Side-chain preferences of a nanobody against a Chloroflexota response regulatory domain

A phenylalanine, its ring presented from a helix among other nonpolar side chains, marked the site studied here on a response regulatory domain-containing protein from Chloroflexota. All structures were computed, and every change in binding reflects a model's assessment of the interface, not a measurement.

The target sequence was: MVAWNSSGANKMQNILVISKDEEMLNVWTTFFREKNYQVICEKNPNEGLQTSRLLTPALIIIDLDLSQSEYLEFCRQIRSTTNGSILVLASKNNESDISNYYQVGADELITKPVNPMAVLIKAITRLARQEWITPRKEVVQVHV

The starting nanobody sequence was: EVQLVESGGGLVQAGGSLRLSCVASGIITDDDIMAWYRQPPGNERDWVATIYEQYTDYADSVKGRFTVSRDNAKNTLYLQMNSLEPEDTATYYCWDIWRDIWGQGTLVTVSS

Structure prediction before any mutation:
């Protein structure tokens, strides 16, 4: 009587975008809403963090203009709120910067400037990976 | 309903090349998001590549060696695999992400 695969496929997924960049926001929100995702946009870190705690989004795109130390601390806070994928957009990333972002729980670090469509395909890939990992008789959740 | 059929797998020597095809029974367009995944023997499926419109992305382990492409006129997704390594041995699947349709897979074996 249990239809486990059909109920999993029907769950609404929340995408949180934390950015002040209206042009990039428009590209991402238009695409994901057409694909039946609920997209929530926040413009500041505190509201972004509160929204993440409330909704535990499947995907979070972070595009803020913070100092690196502030950005790393914010990523750590966001990671603590959800097991979803975290994509971080940041400028001027050297190898030690990249390592620091992954250590605080980012799944992708994307160097700005960047085409918003390139961010979109990484986001789609992360969302899709969360849904397919189930073995025939087992459910396995993997975040990478 | 769209069905996906992979082909082009086989046995190849390390350092060799292979091109996989995934033929769709229905129309696919640039609005379809297509991916290649692989399942090594005894392991879980791993992401390989994704294509949407002109945009592509690859797993780190295959960047620079593999190229995903599609021909919408032929309803076909391709994976060009170069510089193959024994660790690339797997069953390769194509996936239409939004339709949630998988092919049945094609086996690639890379011998050392």
């Amino acid at each position: 009587m249990v239809a486990w695969n059909s109920s999993g496929a029907n769950k609404m997924q929340n995408i949180l975008v934390i950015s002040k960049d209206e042009e990039m926001l428009n590209v991402w929100t238009t695409f994901f809403r057409e694909k039946n995702y609920q997209v929530i946009c926040e413009k500041n870190p505190n509201e972004g963090l509160q929204t993440s705690r409330l909704l535990t989004p499947a995907l979070i795109i972070i595009d803020l203009d913070l100092s690196q130390s502030e950005y790393l601390e914010f990523c750590r806070q966001i990671r603590s709120t959800t097991n979803g994928s975290i994509l971080v957009l940041a400028s001027k990333n050297n190898e030690s910067d990249i390592s620091n972002y992954y250590q605080v729980g980012a799944d992708e670090l994307i160097t700005k400037p960047v085409n918003p469509m390139a961010v979109l395909i990484k986001a789609i890939t992360r969302l899709a990976r969360q849904e397919w990992i189930t073995p025939r008789k087992e459910v396995v959740q993997v975040h990478v | 309903e769209v069905q996906l059929v992979e082909s082009g797998g086989g046995l190849v020597q390390a350092g060799g090349s292979l091109r996989l095809s995934c033929v769709a029974s229905g129309i696919i367009t640039d609005d379809d998001i297509m991916a290649w995944y692989r399942q090594p023997p005894g392991n879980e499926r791993d992401w390989v590549a994704t294509i949407y419109e002109q945009y592509t992305d690859y797993a780190d382990s295959v960047k620079g060696r593999f190229t995903v492409s599609r021909d919408n006129a032929k309803n076909t997704l391709y994976l060009q695999m170069n510089s193959l390594e024994p660790e690339d041995t797997a069953t390769y699947y194509c996936w239409d992400i939004w339709r949630d349709i998988w092919g049945q897979g094609t086996l690639v074996t890379v011998s050392s």

Residues are numbered sequentially along each chain, not by an antibody convention. The phenylalanine, target Phe31, was initially contacted by all three of the binder's complementarity-determining loops (CDR1 to CDR3). Each candidate carried one replacement in the current lead, at first the starting design.

The first candidate, Ile97→Pro, altered a CDR3 residue that rested on target Ala128. The mutation was predicted to compromise affinity severely. Proline only grazed Ala128 and the binder shifted, perhaps because its ring constrained the loop backbone.

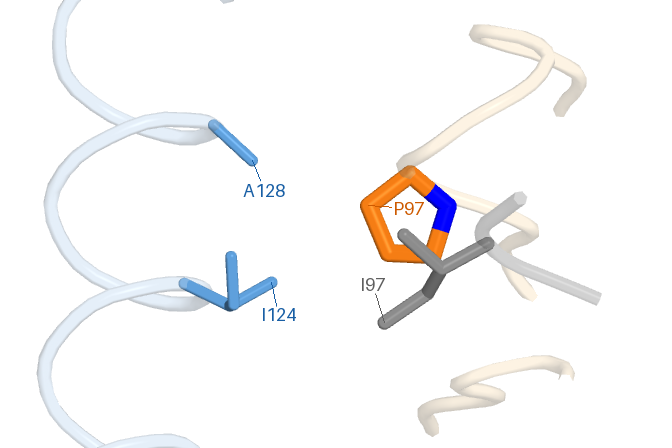
Ile97→Pro near target Ile124 and Ala128, with the old side chain gray, the new one orange and target residues blue. Only one of the repeated predictions is pictured each time, with dashes for its possible hydrogen bonds; the discussion ignores those that don't recur across predictions.

In CDR2, Tyr52→Phe removed the hydroxyl from a ring lying against target Phe31, Met117 and Ile121. When introduced into this binder, it impaired predicted binding. Phenylalanine kept the same partners, so the contacts did not explain the loss.

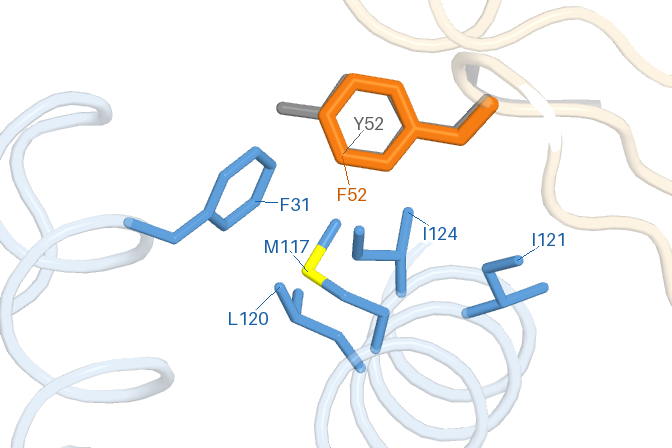
Tyr52→Phe among target Phe31, Met117 and Ile121.

Trp98→Phe reduced a CDR3 ring that met target Phe31, Lys35 and Tyr37. With the current lead as the baseline, it raised predicted affinity and was carried forward. Phenylalanine retained those contacts and added target Ile124, suggesting that the smaller ring fitted this largely nonpolar patch more closely.

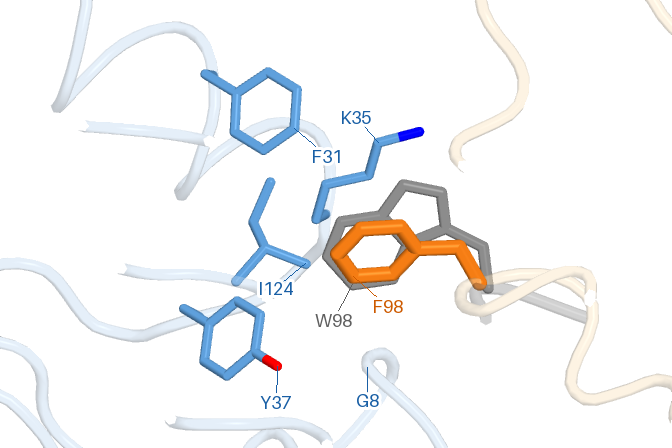
Trp98→Phe with target Phe31, Lys35, Tyr37 and Ile124.

Phe98→Pro then replaced that ring and its contacts with target Phe31, Lys35, Tyr37 and Ile124. Computationally, this candidate bound very unfavorably compared with the current lead. The binder moved, and its Pro98 and Ile97 met target Trp4 instead. Proline was probably too short and rigid to span the patch.

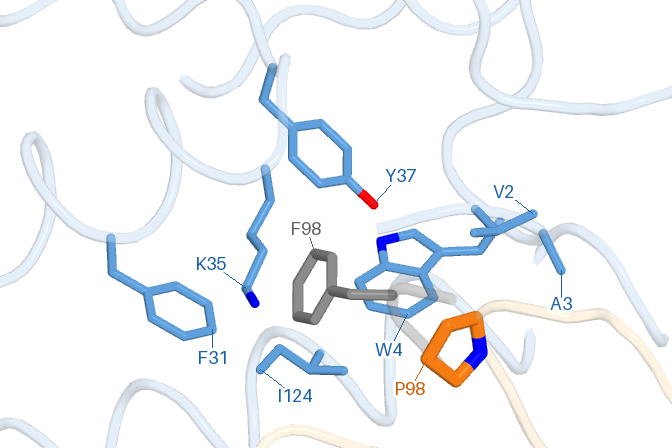
Phe98→Pro with target Trp4, Phe31, Lys35, Tyr37 and Ile124.

Tyr52→Ile put a branched aliphatic residue where tyrosine had covered target Phe31, Met117 and Ile121. The variant was predicted to bind about as well and was not retained. Isoleucine preserved these contacts, while binder Asp57 traded packing against target Lys122 for Ile121. An aromatic ring was apparently not essential here.

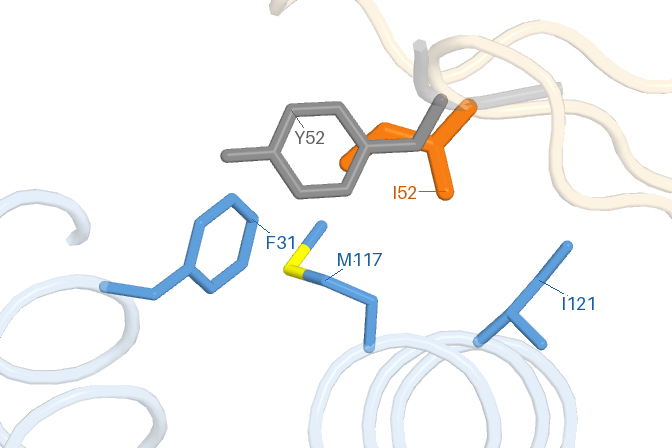
Tyr52→Ile beside target Phe31, Met117 and Ile121.

Tyr52→Gln offered a polar amide in place of the ring against the same three target residues. The mutation sharply compromised predicted affinity. The model could not place the binder with confidence, plausibly because an amide is costly to bury among nonpolar groups.

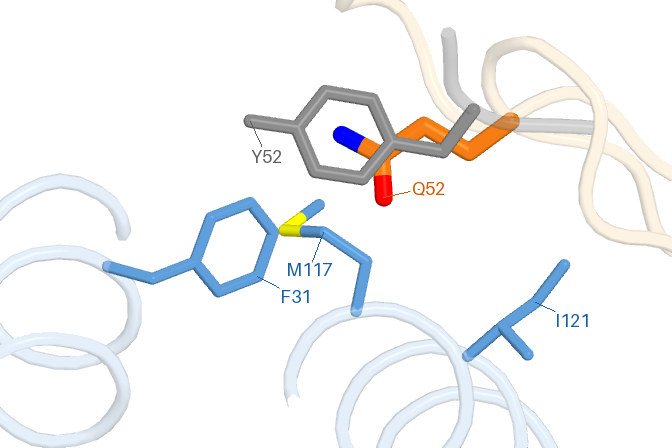
Tyr52→Gln with target Phe31, Met117 and Ile121.

Glu53→Asp shortened an acidic CDR2 residue that only brushed target Met117. Once introduced, it had no appreciable effect on predicted binding, and the current lead stood. Aspartate made no persistent target contact, but there had been little to lose and the charge was unchanged.

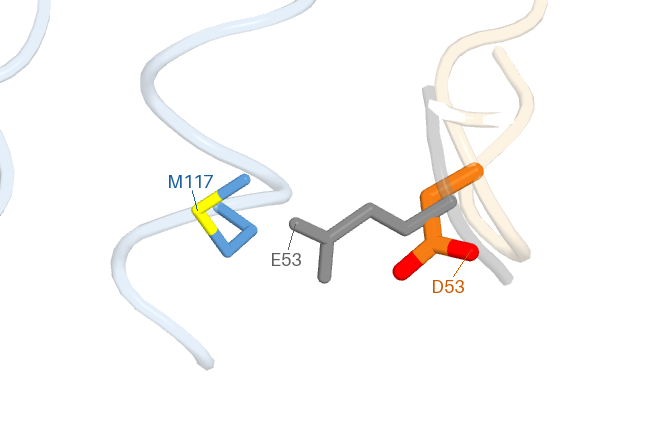
Glu53→Asp near target Met117.

Trp95→Tyr changed a CDR3 residue lying against target Ala128 and Trp132. Relative to the current lead, it kept predicted affinity at baseline and was not adopted. Tyrosine had no consistent target partner, which suggested that the direct contacts of the tryptophan contributed little.

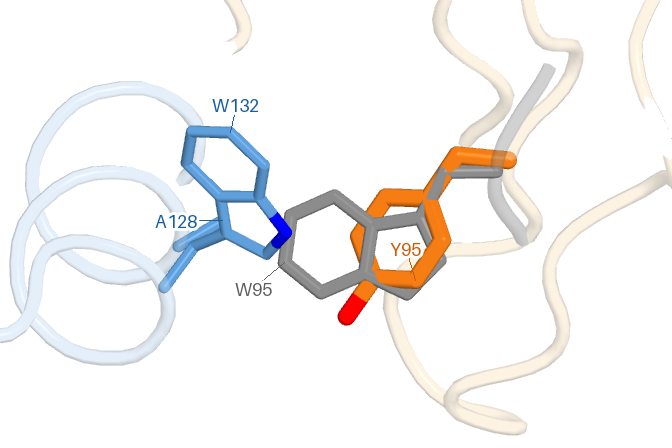
Trp95→Tyr with target Ala128 and Trp132.

Phe98→Arg introduced a positive charge where the ring touched target Phe31, Lys35, Tyr37 and Ile124. In the computation, this candidate compared very unfavorably with the current lead. No reliable binding orientation emerged. Arginine was probably ill suited both to the nonpolar surface and to the like charge of Lys35.

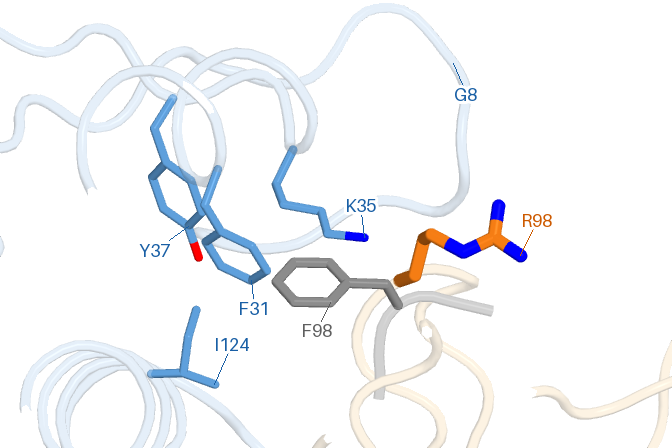
Phe98→Arg with target Phe31, Lys35, Tyr37 and Ile124.

Glu53→Gln neutralized the residue at the fringe of target Met117. The variant was predicted to bind better and became the current lead. The binder shifted, yet glutamine still only skimmed Met117, leaving the gain unexplained by its contacts. Since aspartate had changed little, losing the charge beside a nonpolar surface may have helped.

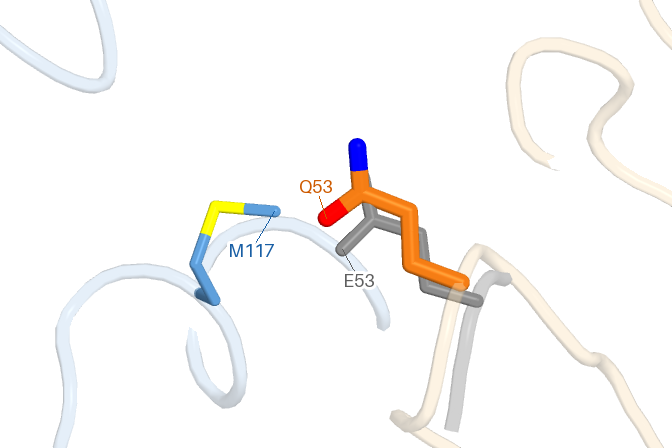
Glu53→Gln near target Met117.

Tyr55→Lys replaced a CDR2 ring that now rested on target Asn115 and Met117. The mutation was predicted to compromise affinity greatly. The complex could not be modelled confidently, and a flexible, charged chain presumably lacked the flat face that tyrosine offered the methionine.

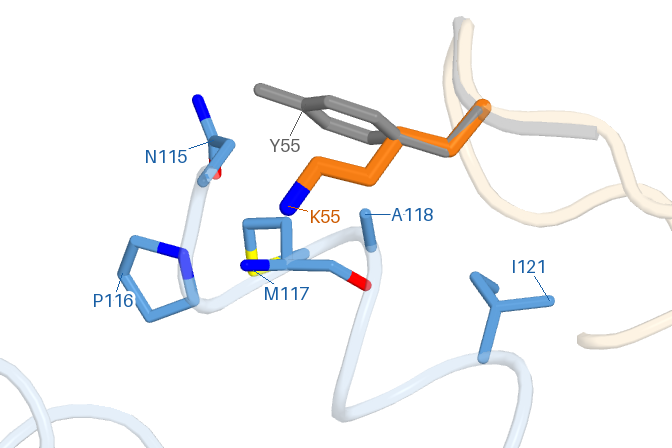
Tyr55→Lys, laid onto the earlier design's pose, near target Asn115 and Met117.

Trp95→Val placed a small branched residue where tryptophan, in the current lead, contacted target Ala128. When introduced, it strongly impaired predicted binding. The binder repositioned, with Val95 meeting target Trp132 and its Tyr55 gaining a hydrogen bond to target Asn115. Because tyrosine had been tolerated without lasting contacts, a large ring here may chiefly support the binder's own shape.

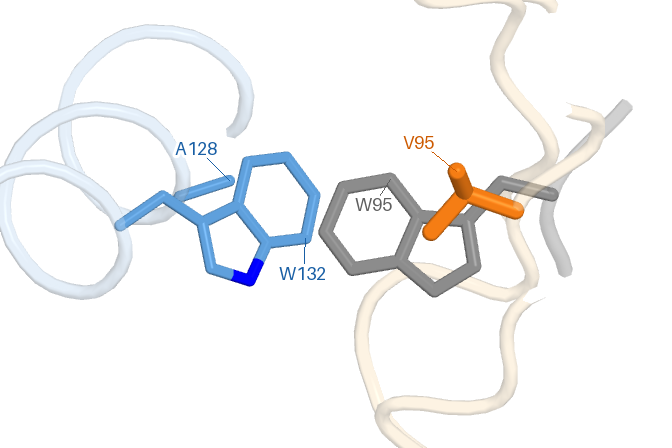
Trp95→Val with target Ala128 and Trp132.

In CDR1, Ile33→Val trimmed one carbon from a side chain set against target Phe31 and Ile124. Against the current lead, it raised predicted affinity and was kept. Valine held both contacts as the binder shifted. The smaller group may have allowed closer seating, although the unchanged partners could not establish this.

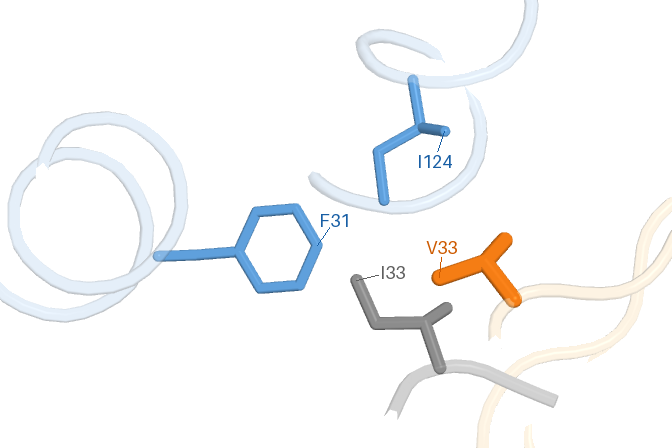
Ile33→Val against target Phe31 and Ile124.

Thr50→Ala shortened a CDR2 residue that leaned on target Ile121 and formed a hydrogen bond with target Thr125. Computationally, the candidate bound unfavorably compared with the current lead. The binder moved, and alanine scarcely reached either residue. Threonine probably suited this spot by supplying both nonpolar bulk and a hydroxyl.

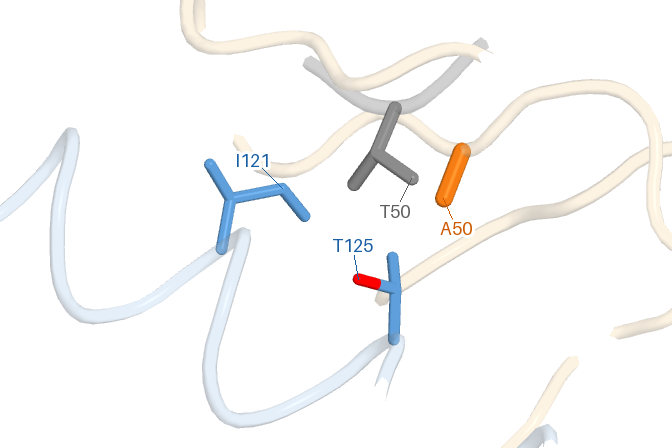
Thr50→Ala with target Ile121 and Thr125.

Phe98→Leu substituted an aliphatic chain for the ring spanning target Phe31, Lys35, Tyr37 and Ile124. The variant was predicted to bind much worse. Of those partners, leucine kept only Lys35. In the shifted complex, binder Ile97 reached target Ile124, while binder Tyr52 lost a contact with target Leu120. Hydrophobicity alone seemed insufficient.

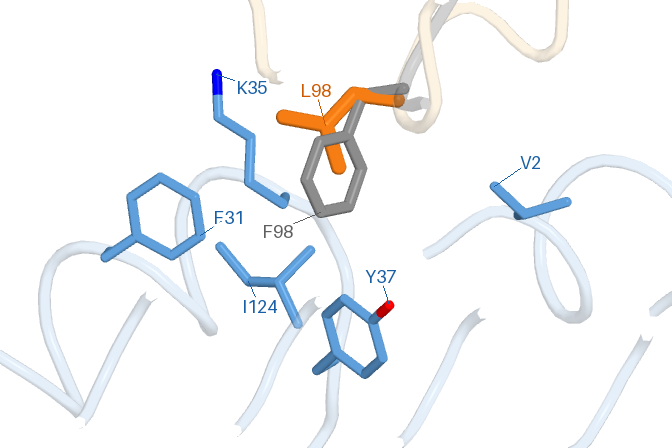
Phe98→Leu with target Phe31, Lys35, Tyr37 and Ile124.

Phe98→Ile exchanged the same ring, with the same target partners, for a chain branched nearer the backbone. The mutation severely compromised predicted affinity. The binder again moved, and Ile98 retained only Lys35, a loss not offset by binder Asp31 forming a salt bridge with that lysine or by binder Ile97 touching target Ile124. The patch appeared to need a flat aromatic face.

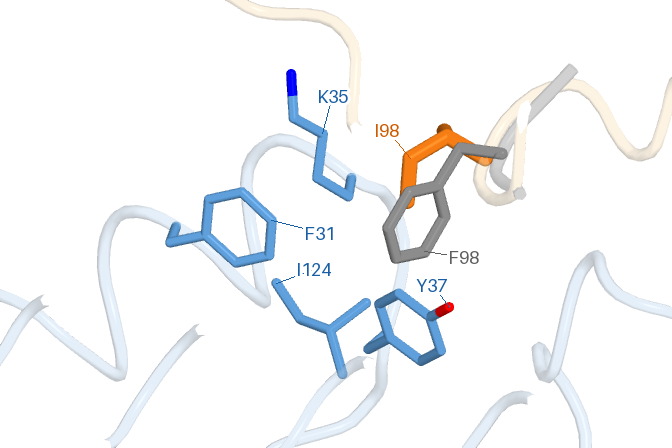
Phe98→Ile with target Phe31, Lys35, Tyr37 and Ile124.

Tyr52→Val shrank a residue that by then contacted target Phe31, Met117 and Leu120. Introduced into the current lead, it greatly impaired predicted binding. In a shifted complex, valine touched Met117 and Ile121 but neither Phe31 nor Leu120. It may have lacked the reach of isoleucine, though that replacement had been tried on an earlier lead.

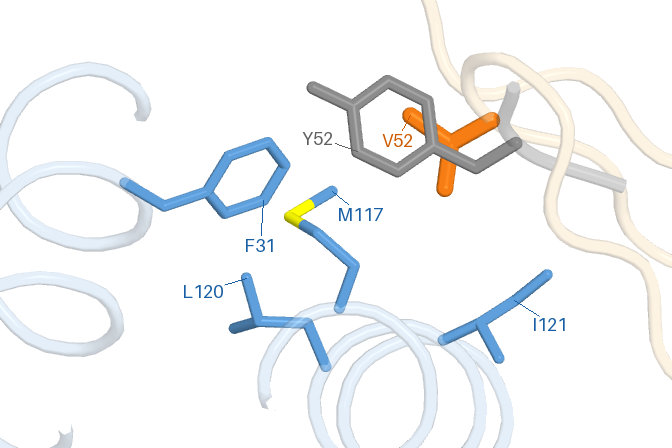
Tyr52→Val with target Phe31, Met117, Leu120 and Ile121.

The best design combined Trp98→Phe, Glu53→Gln and Ile33→Val. It was predicted to bind far better than the starting nanobody, and its interface was modelled with confidence.

Its sequence was: EVQLVESGGGLVQAGGSLRLSCVASGIITDDDVMAWYRQPPGNERDWVATIYQQYTDYADSVKGRFTVSRDNAKNTLYLQMNSLEPEDTATYYCWDIFRDIWGQGTLVTVSS

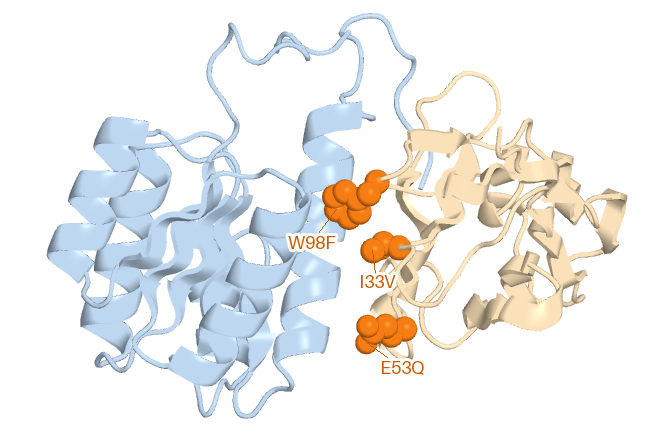
The final complex, with the target pale blue, the binder pale orange and side chains that differ from the start as orange spheres.

Taken together, the predictions favored a binder that covered target Phe31 and its nonpolar neighbors with closely sized side chains. At binder position 98, phenylalanine best spanned target Phe31, Lys35, Tyr37 and Ile124, ahead of tryptophan, whereas leucine, isoleucine, proline and arginine fared very poorly. Position 33 favored valine over isoleucine against target Phe31 and Ile124. Position 52 accepted tyrosine or isoleucine across target Phe31 and Met117, but disfavored glutamine, valine and, for unclear reasons, phenylalanine.

Around this core, the predictions favored binder Thr50 with its hydrogen bond to target Thr125, and tyrosine over lysine at 55 and neutral glutamine over an acid at 53, both near target Met117. Near target Ala128, they favored a large aromatic at binder position 95 and isoleucine over proline at 97. Binder Trp47, against target Thr125 and Arg129, and the salt bridge from binder Asp57 to target Lys122 completed the interface but were never varied. The replacements to avoid were chiefly those that put charge or polarity on the nonpolar surface, placed proline in CDR3, or left a side chain too short to reach its partners.